Substitutions in a nanobody directed at a Pseudomonas DUF7683 domain

The target is a DUF7683 domain-containing protein from Pseudomonas, and the sequence used may be a single domain of it.

Target sequence: MTVFRAGKAPLKFEIHGAPTNSDDAVFETKLPTLTTEMLMPIMDWQSEADAVHSYLLTQEQASAIERLTAIPLPKDLELYISCHC

The binder is a 120-residue nanobody (VHH), numbered sequentially along its chain and not by an antibody scheme.

Starting binder sequence: QVQLQESGGGLVQPGGSLRLSCAASGLTSNIIIASWYRQAPGKERELVATTMRSINFAQYADSVKGRFTISRDNAKNTVSLQMNSLKPEDTAVYYCNLLIKEDGRLKEYWGQGTQVTVSS

Here is the predicted structure of the unmutated complex.
């Protein structure tokens, strides 16, 4: 039981993809079924506080997310996962 | 060293059943995600089913939903795929795939595959 959650809504996640050396995303997807609990072992986060940053995904992390969400992810872009607060 | 051994493949008639098993050995850490993939000749490898160790979760390709069931035995480090109502379209080599946390990083391991042939 988390007595002091402070009424925060569950975190929601999304992925953005951009070509190497570009800040312009050319791929975006929301991940409505993906939870912090699922991501914790995948991202090696130490606590929920880590979940609010943006992270460049490794190939293995992206593959894990594809398997868990059934959402295809492009292989030729740099993929970033972030919180959609 | 981590090694994966698939078993349970074979020849079966349409409408039949098979149960695939994947046993992992040499593990130094827990399996995070386990999946089954399949590849028919001349086709791209496709995801069939996925489960996680830490939560009660399963995801299936639409083509197998309702017919296949993934399960795991965390104590024995095994993952199984029960395949019912098999169709000729299910003919493929089936591969076990594990994502394992080693040294703080996810590492991917593949089995060598087991043939499933559905034919009269």
């Amino acid at each position: 039981m988390t007595v002091f959650r402070a009424g925060k809504a569950p975190l929601k996640f999304e992925i953005h993809g951009a070509p190497t050396n570009s800040d312009d995303a050319v791929f975006e997807t929301k991940l409505p079924t993906l939870t912090t609990e699922m991501l914790m072992p995948i991202m090696d986060w130490q606590s929920e506080a880590d979940a609010v940053h943006s992270y460049l995904l490794t190939q293995e992390q992206a593959s894990a997310i594809e398997r868990l969400t059934a959402i295809p992810l492009p292989k030729d872009l740099e993929l970033y996962i972030s919180c959609h607060c | 060293q981590v090694q994966l051994q698939e078993s349970g493949g074979g020849l079966v008639q349409p409408g039949g059943s098979l149960r695939l098993s994947c046993a992992a050995s040499g593990l130094t850490s827990n399996i995070i995600i386990a999946s089954w993939y399949r590849q028919a000749p001349g086709k791209e490898r496709e995801l069939v089913a996925t489960t996680m160790r830490s939560i009660n979760f399963a995801q299936y390709a639409d083509s197998v939903k309702g017919r296949f069931t993934i399960s795991r035995d965390n104590a024995k480090n095994t993952v199984s795929l029960q395949m019912n109502s098999l169709k000729p379209e299910d003919t493929a080599v089936y591969y076990c795939n594990l994502l394992i946390k080693e040294d703080g990083r996810l590492k991917e391991y593949w089995g060598q595959g087991t043939q499933v042939t559905v034919s009269s």

The site is mostly helical. It spans target residues E37 to D44 and E60 to A70, where nonpolar M38, P41, I42, A64 and L68 lie alongside charged D44, E60 and R67. All structures and binding outcomes here are computed predictions, with no measurements behind them. Each variant is built on and compared with the working design, the best so far, which changes only where stated.

(1) Under L106->D, the predicted affinity falls. The CDR3 leucine rests against target I42, E60 and Q61, whereas aspartate keeps only E60. Binder I33 also loses target I42, and binder T50 and L99 lose their packing against target R67. A short acid probably covers this surface poorly and may be repelled by E60.

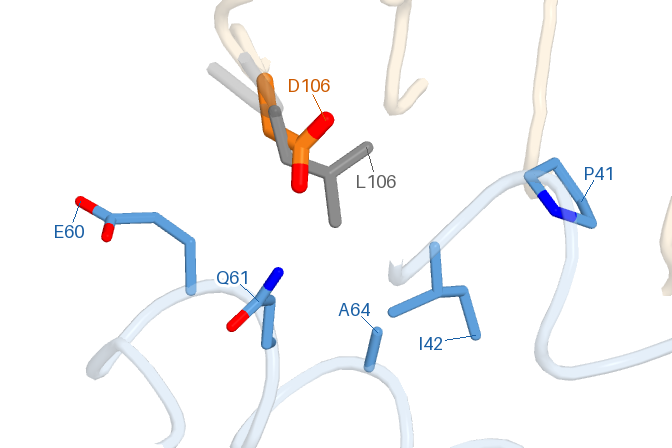
L106->D near target P41, I42, E60, Q61 and A64, with the old side chain in gray, the new one in orange and target residues in blue. Here and below, any dashes link polar atoms that lie close in one sampled model; a bond that most other predictions lack is treated as absent in the text.

(2) Bearing L106->Y, the binder is predicted to bind much less strongly. Tyrosine retains target I42 and E60 and hydrogen-bonds to the backbone of P41 and I42, but gives up Q61. Binder E108 gains packing against target R67, while binder K101 loses its hydrogen bond to P41. The rigid, polar-tipped ring may suit this space less well than leucine.

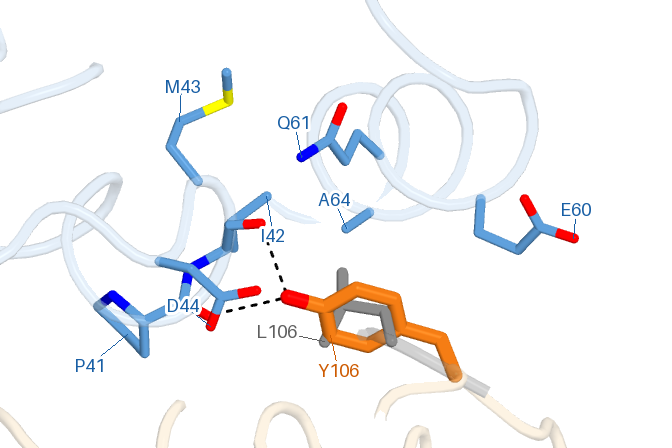
L106->Y near target P41, I42, M43, D44, E60, Q61 and A64.

(3) For the F57->R, L99->P variant, the predicted verdict is a severely impaired binder. CDR2 F57 had covered target M38 and L68, and CDR3 L99 had covered A64 and R67. The variant cannot be placed reliably on the target. A charge on a nonpolar patch and a proline that restricts the backbone are both plausible causes.

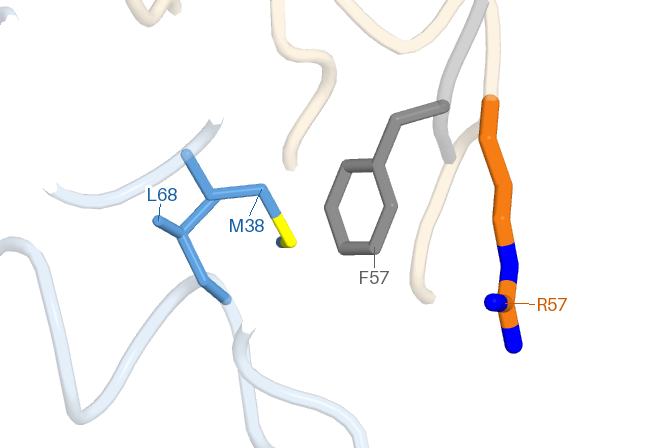
F57->R near target M38 and L68, with the variant superimposed on the earlier design's pose.

(4) With I33->T and F57->M, the predicted affinity drops sharply. CDR1 I33 had contacted target I42, A64 and L68, next to the patch under binder F57. No dependable binding mode emerges. Threonine is smaller and more polar, and methionine lacks a flat ring, so either could weaken the nonpolar contact.

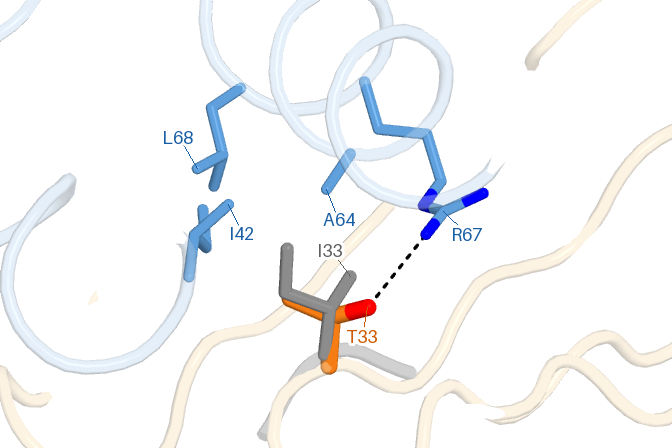
I33->T near target I42, A64, R67 and L68.

(5) Carrying I32->V and F57->G, the binder is expected to bind less strongly. CDR1 valine still meets target P41, but glycine leaves M38 and L68, and binder I33 loses target I42. Binder M52 picks up I42, and binder S35 and Q59 gain hydrogen bonds to target R67 and the L68 backbone, respectively. Removal of the ring is the likelier cost, although it is not tested alone.

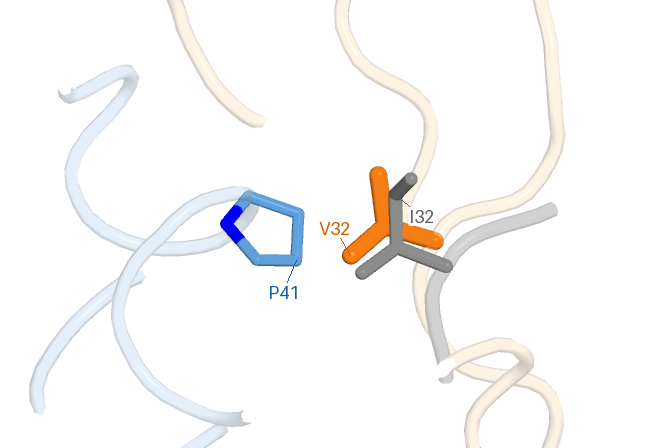
I32->V beside target P41.

(6) The Q59->Y variant is predicted to be a roughly equivalent binder. Glutamine and tyrosine at this CDR2 position both lie against A70, in a target loop. The larger ring finds no additional partner, which may explain the lack of benefit.

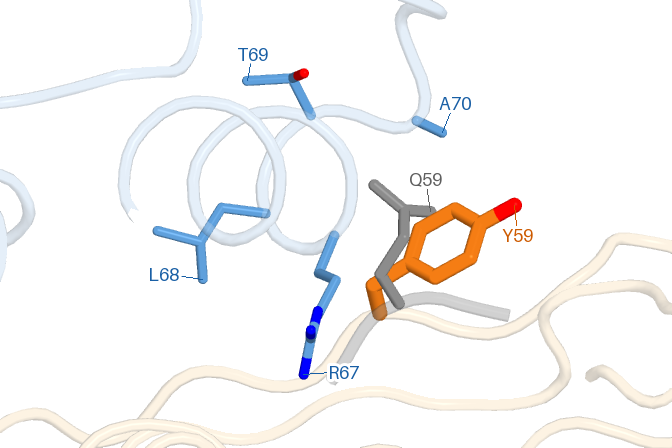
Q59->Y near target R67, L68, T69 and A70.

(7) Under L99->F and L106->N, the computed affinity declines. Phenylalanine keeps target A64 and R67 and adds S63. Asparagine contacts target I42 and hydrogen-bonds to its backbone, but releases E60 and Q61. Binder R105 forms a salt bridge with target E60, while framework L47 loses target R67. The result fits a preference for leucine at 106, though L99->F may contribute.

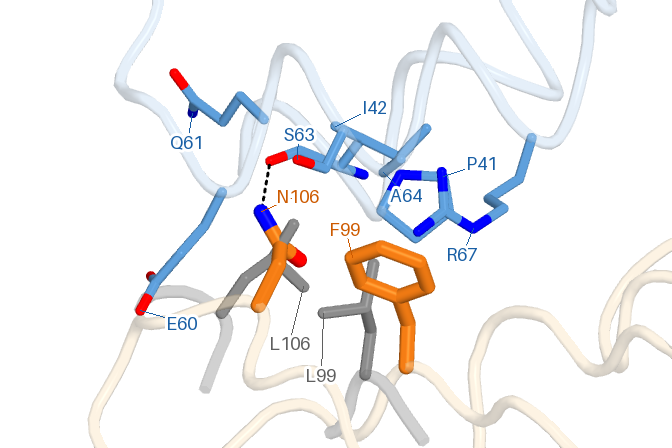
L106->N and L99->F near target P41, I42, E60, Q61, S63, A64 and R67.

(8) Bearing I32->F and Q59->L, the binder is predicted to hold the target less tightly. Leucine preserves the contact with target A70. Phenylalanine extends from target P41 onto I42, as binder I33 and L106 both lose I42. The ring may displace useful neighbours, but the substitutions are not separated.

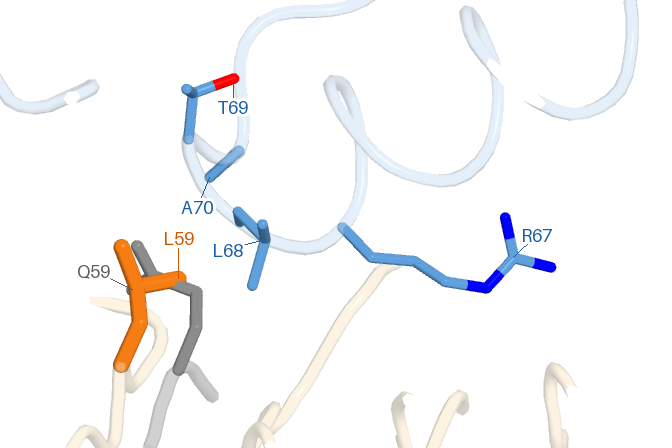
Q59->L near target R67, L68, T69 and A70.

(9) For I32->V with I55->V, the predicted verdict is an improved binder. V32 maintains the contact with target P41, and V55 in CDR2 touches E37 as well as M38. Each valine keeps a branched nonpolar surface with less bulk, which may ease the fit, but neither can be credited individually. This variant becomes the working design.

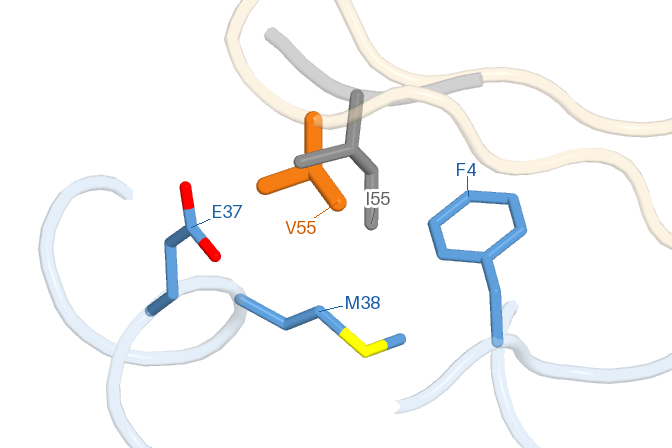
I55->V near target F4, E37 and M38.

(10) Under L106->Y, now in the new background, the predicted affinity falls steeply. Tyrosine again keeps target I42 and E60, bonds to the P41 and I42 backbone, and loses Q61. Binder I33 comes off target I42, and framework Y37 loses a hydrogen bond to target R67. The repeated result suggests that added hydrogen bonds here do not make up for leucine's fit.

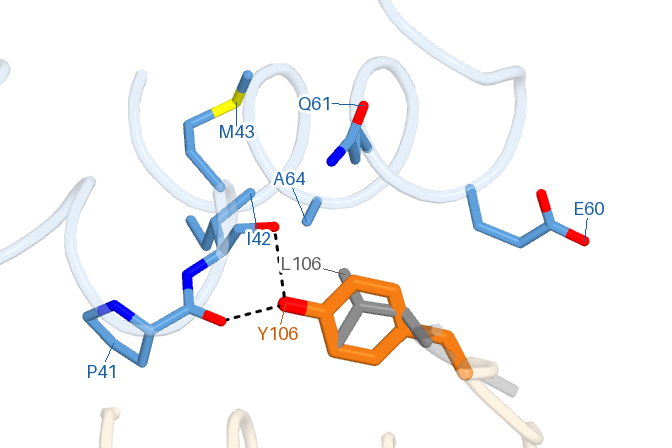
L106->Y near target P41, I42, M43, E60, Q61 and A64.

(11) Bearing G104->N, the binder has essentially unchanged predicted strength. This CDR3 position only grazes target D44 with either residue, so the added amide probably has little to engage.

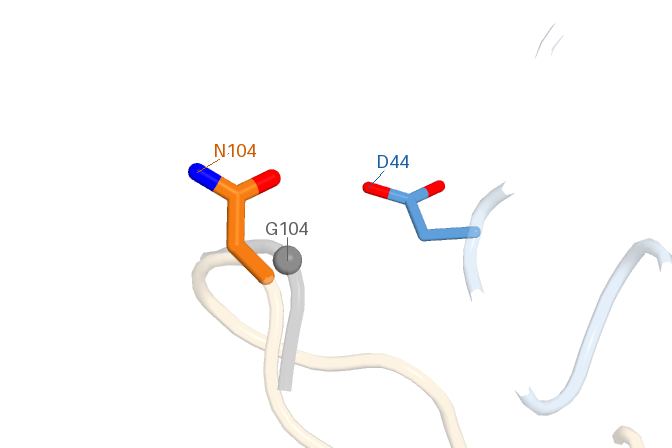
G104->N beside target D44.

(12) The K101->R variant is predicted to be a better binder. The CDR3 lysine hydrogen-bonds to the target P41 backbone and forms a salt bridge with D44. Arginine bonds to the backbone of both P41 and I42, and lies against D44 without the salt bridge. Binder S35 gains a hydrogen bond to target R67, while binder L106 loses target I42. The broad guanidinium group probably suits the carbonyls near the end of this helix. R101 joins the working design.

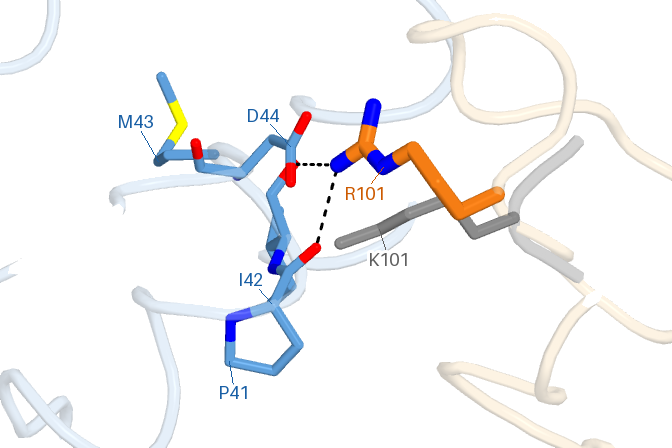
K101->R near target P41, I42, M43 and D44.

(13) Under D103->R, the predicted affinity hardly moves. Neither residue makes lasting contact with the target, consistent with this CDR3 position tolerating a charge reversal.

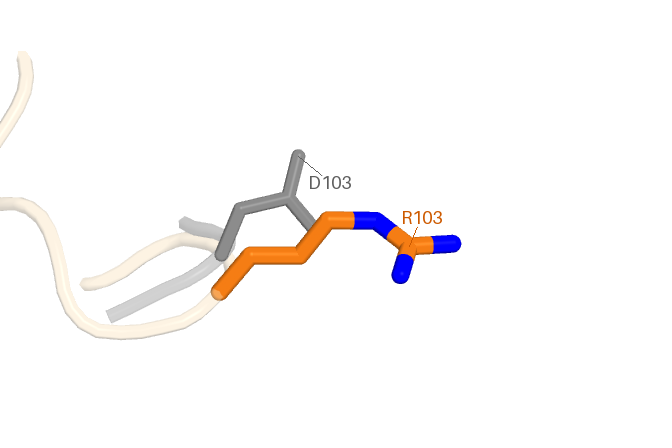
D103->R, with no target residue near enough to be drawn.

(14) Bearing R53->A, the binder is expected to bind about as strongly as before. This CDR2 position stays clear of the target in both forms. Binder M52 and L106 gain contact with target I42, without an evident benefit.

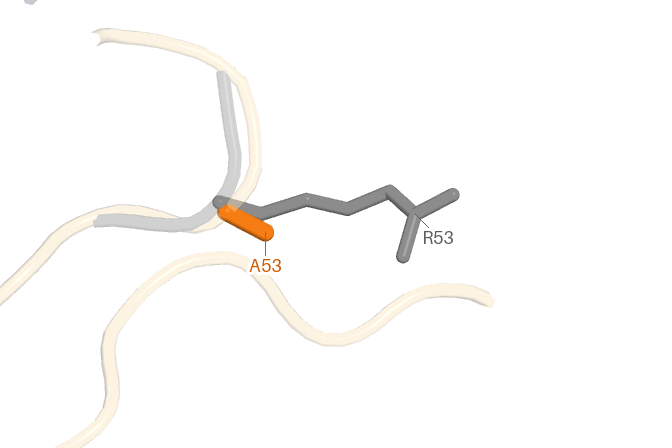
R53->A, with no target residue within drawing range.

(15) For T50->R with G104->T, the predicted verdict is a greatly impaired binder. CDR2 T50 had rested against target R67, and G104 had only brushed target D44. The modelled complex is too uncertain to assign new contacts. Because position 104 accepts asparagine, suspicion falls on the bulky positive charge beside R67, although threonine at 104 is not cleared.

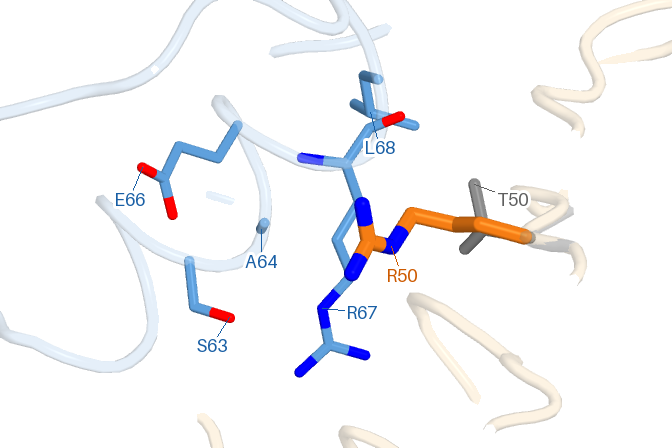
T50->R near target S63, A64, E66, R67 and L68, with the variant superimposed on the earlier design's pose.

(16) With N30->T and V55->I, the computed affinity stays about level. CDR1 position 30 has no persistent target contact, and isoleucine at 55 touches target E37 and M38 just as valine does. Either branched residue appears acceptable, which cautions against assigning the gain in variant 9 to V55 alone.

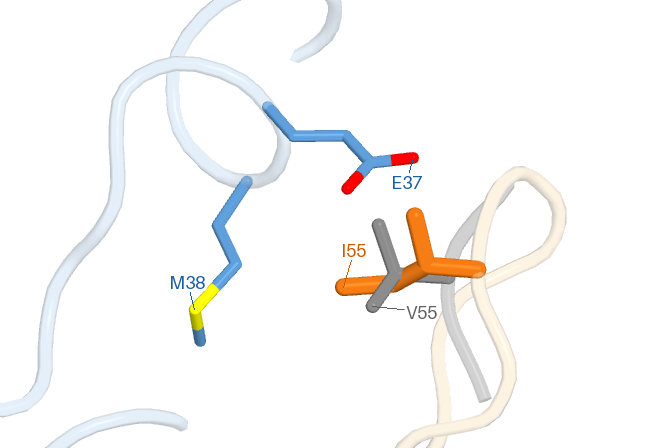
V55->I near target E37 and M38.

(17) Carrying I33->V and E108->Y, the binder is predicted to bind less strongly. Valine withdraws from target I42 and L68 and only skims A64. In CDR3, tyrosine trades the salt bridge with target R67 for packing against E60, S63 and R67 and hydrogen bonds to the E60 and A64 backbone. Binder M52 and L106 gain target I42, but binder L99 loses A64 and R67, and L106 loses E60. The lost charge pair and disturbed leucines may explain the decline, though neither substitution is isolated.

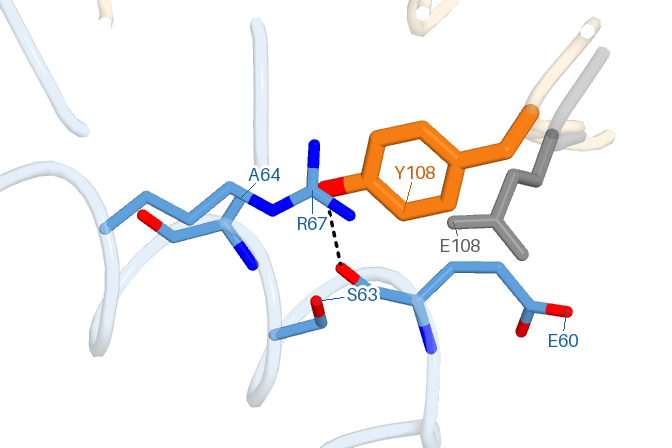
E108->Y near target E60, S63, A64 and R67.

(18) The V32->T, S35->D variant is predicted to be a far weaker binder. Threonine still meets target P41. Aspartate at CDR1 position 35 replaces serine's hydrogen bond to target R67 with packing and a salt bridge. Binder Q59 gains a bond to the R67 backbone, while framework Y37 loses its packing there. These contacts do not readily explain so large a loss. Burying another acid, or placing a hydroxyl against proline, could be costly.

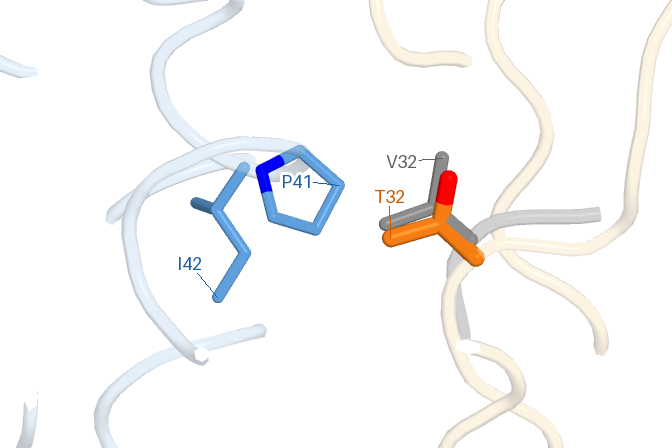
V32->T near target P41 and I42.

(19) Under I33->V and A34->L, the predicted affinity rises. Valine gives up target I42 and L68 and only lightly touches A64 and R67, while CDR1 position 34 makes no sustained target contact with either residue. Binder M52 gains target I42, and binder T50 and Q59 gain packing and a backbone hydrogen bond, respectively, at target L68. Leucine may act within the nanobody, with the smaller valine letting CDR2 settle closer, but their separate effects are unknown. Both are carried forward.

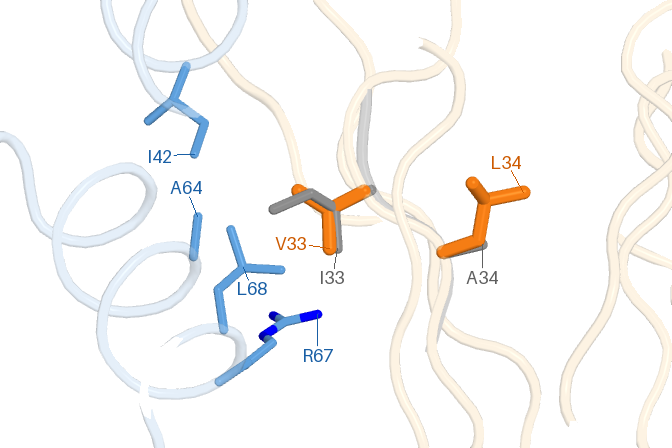
I33->V and A34->L near target I42, A64, R67 and L68.

Variant 19 is the best design overall and is predicted to bind far better than the starting nanobody, with a confidently modelled interface. It carries I32->V, I33->V, A34->L, I55->V and K101->R.

Final binder sequence: QVQLQESGGGLVQPGGSLRLSCAASGLTSNIVVLSWYRQAPGKERELVATTMRSVNFAQYADSVKGRFTISRDNAKNTVSLQMNSLKPEDTAVYYCNLLIREDGRLKEYWGQGTQVTVSS

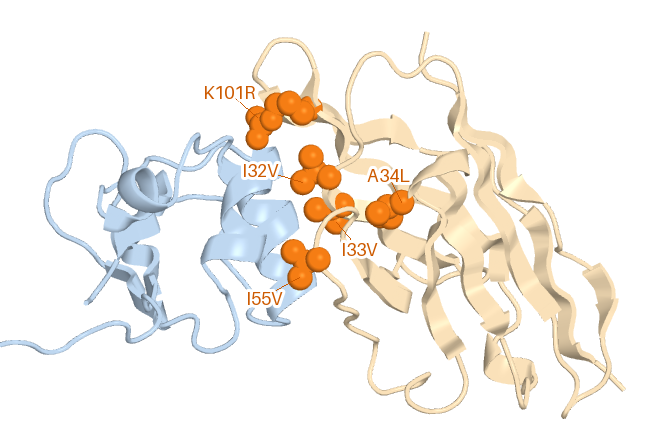
The whole final complex, with the target in pale blue, the binder in pale orange and side chains that differ from the start as orange spheres.

The predictions favor a binder that covers the target's nonpolar patch closely. Target P41 and I42 take a compact aliphatic residue at binder position 32, while M38 and L68 take binder M52 and F57, with valine or isoleucine at 55 beside M38. Every variant lacking F57 fares worse, though each carries another substitution. V33 is favored when paired with L34. Leucine is preferred at binder 106, across target I42, E60 and Q61, and arginine at 101, where it reaches the P41 and I42 backbone.

Target R67 is the polar centre of the modelled interface. It receives hydrogen bonds from binder S35, Y37 and N97, a salt bridge from E108, and packing from L47, T50 and L99. Binder positions 30, 53, 59, 103 and 104 each accept a substitution with little predicted effect. The predictions argue against aspartate or tyrosine at 106 and, less directly, against asparagine there, a large ring at 32, or altering the residues that surround R67. An extra hydrogen bond or salt bridge does not by itself signal stronger predicted binding.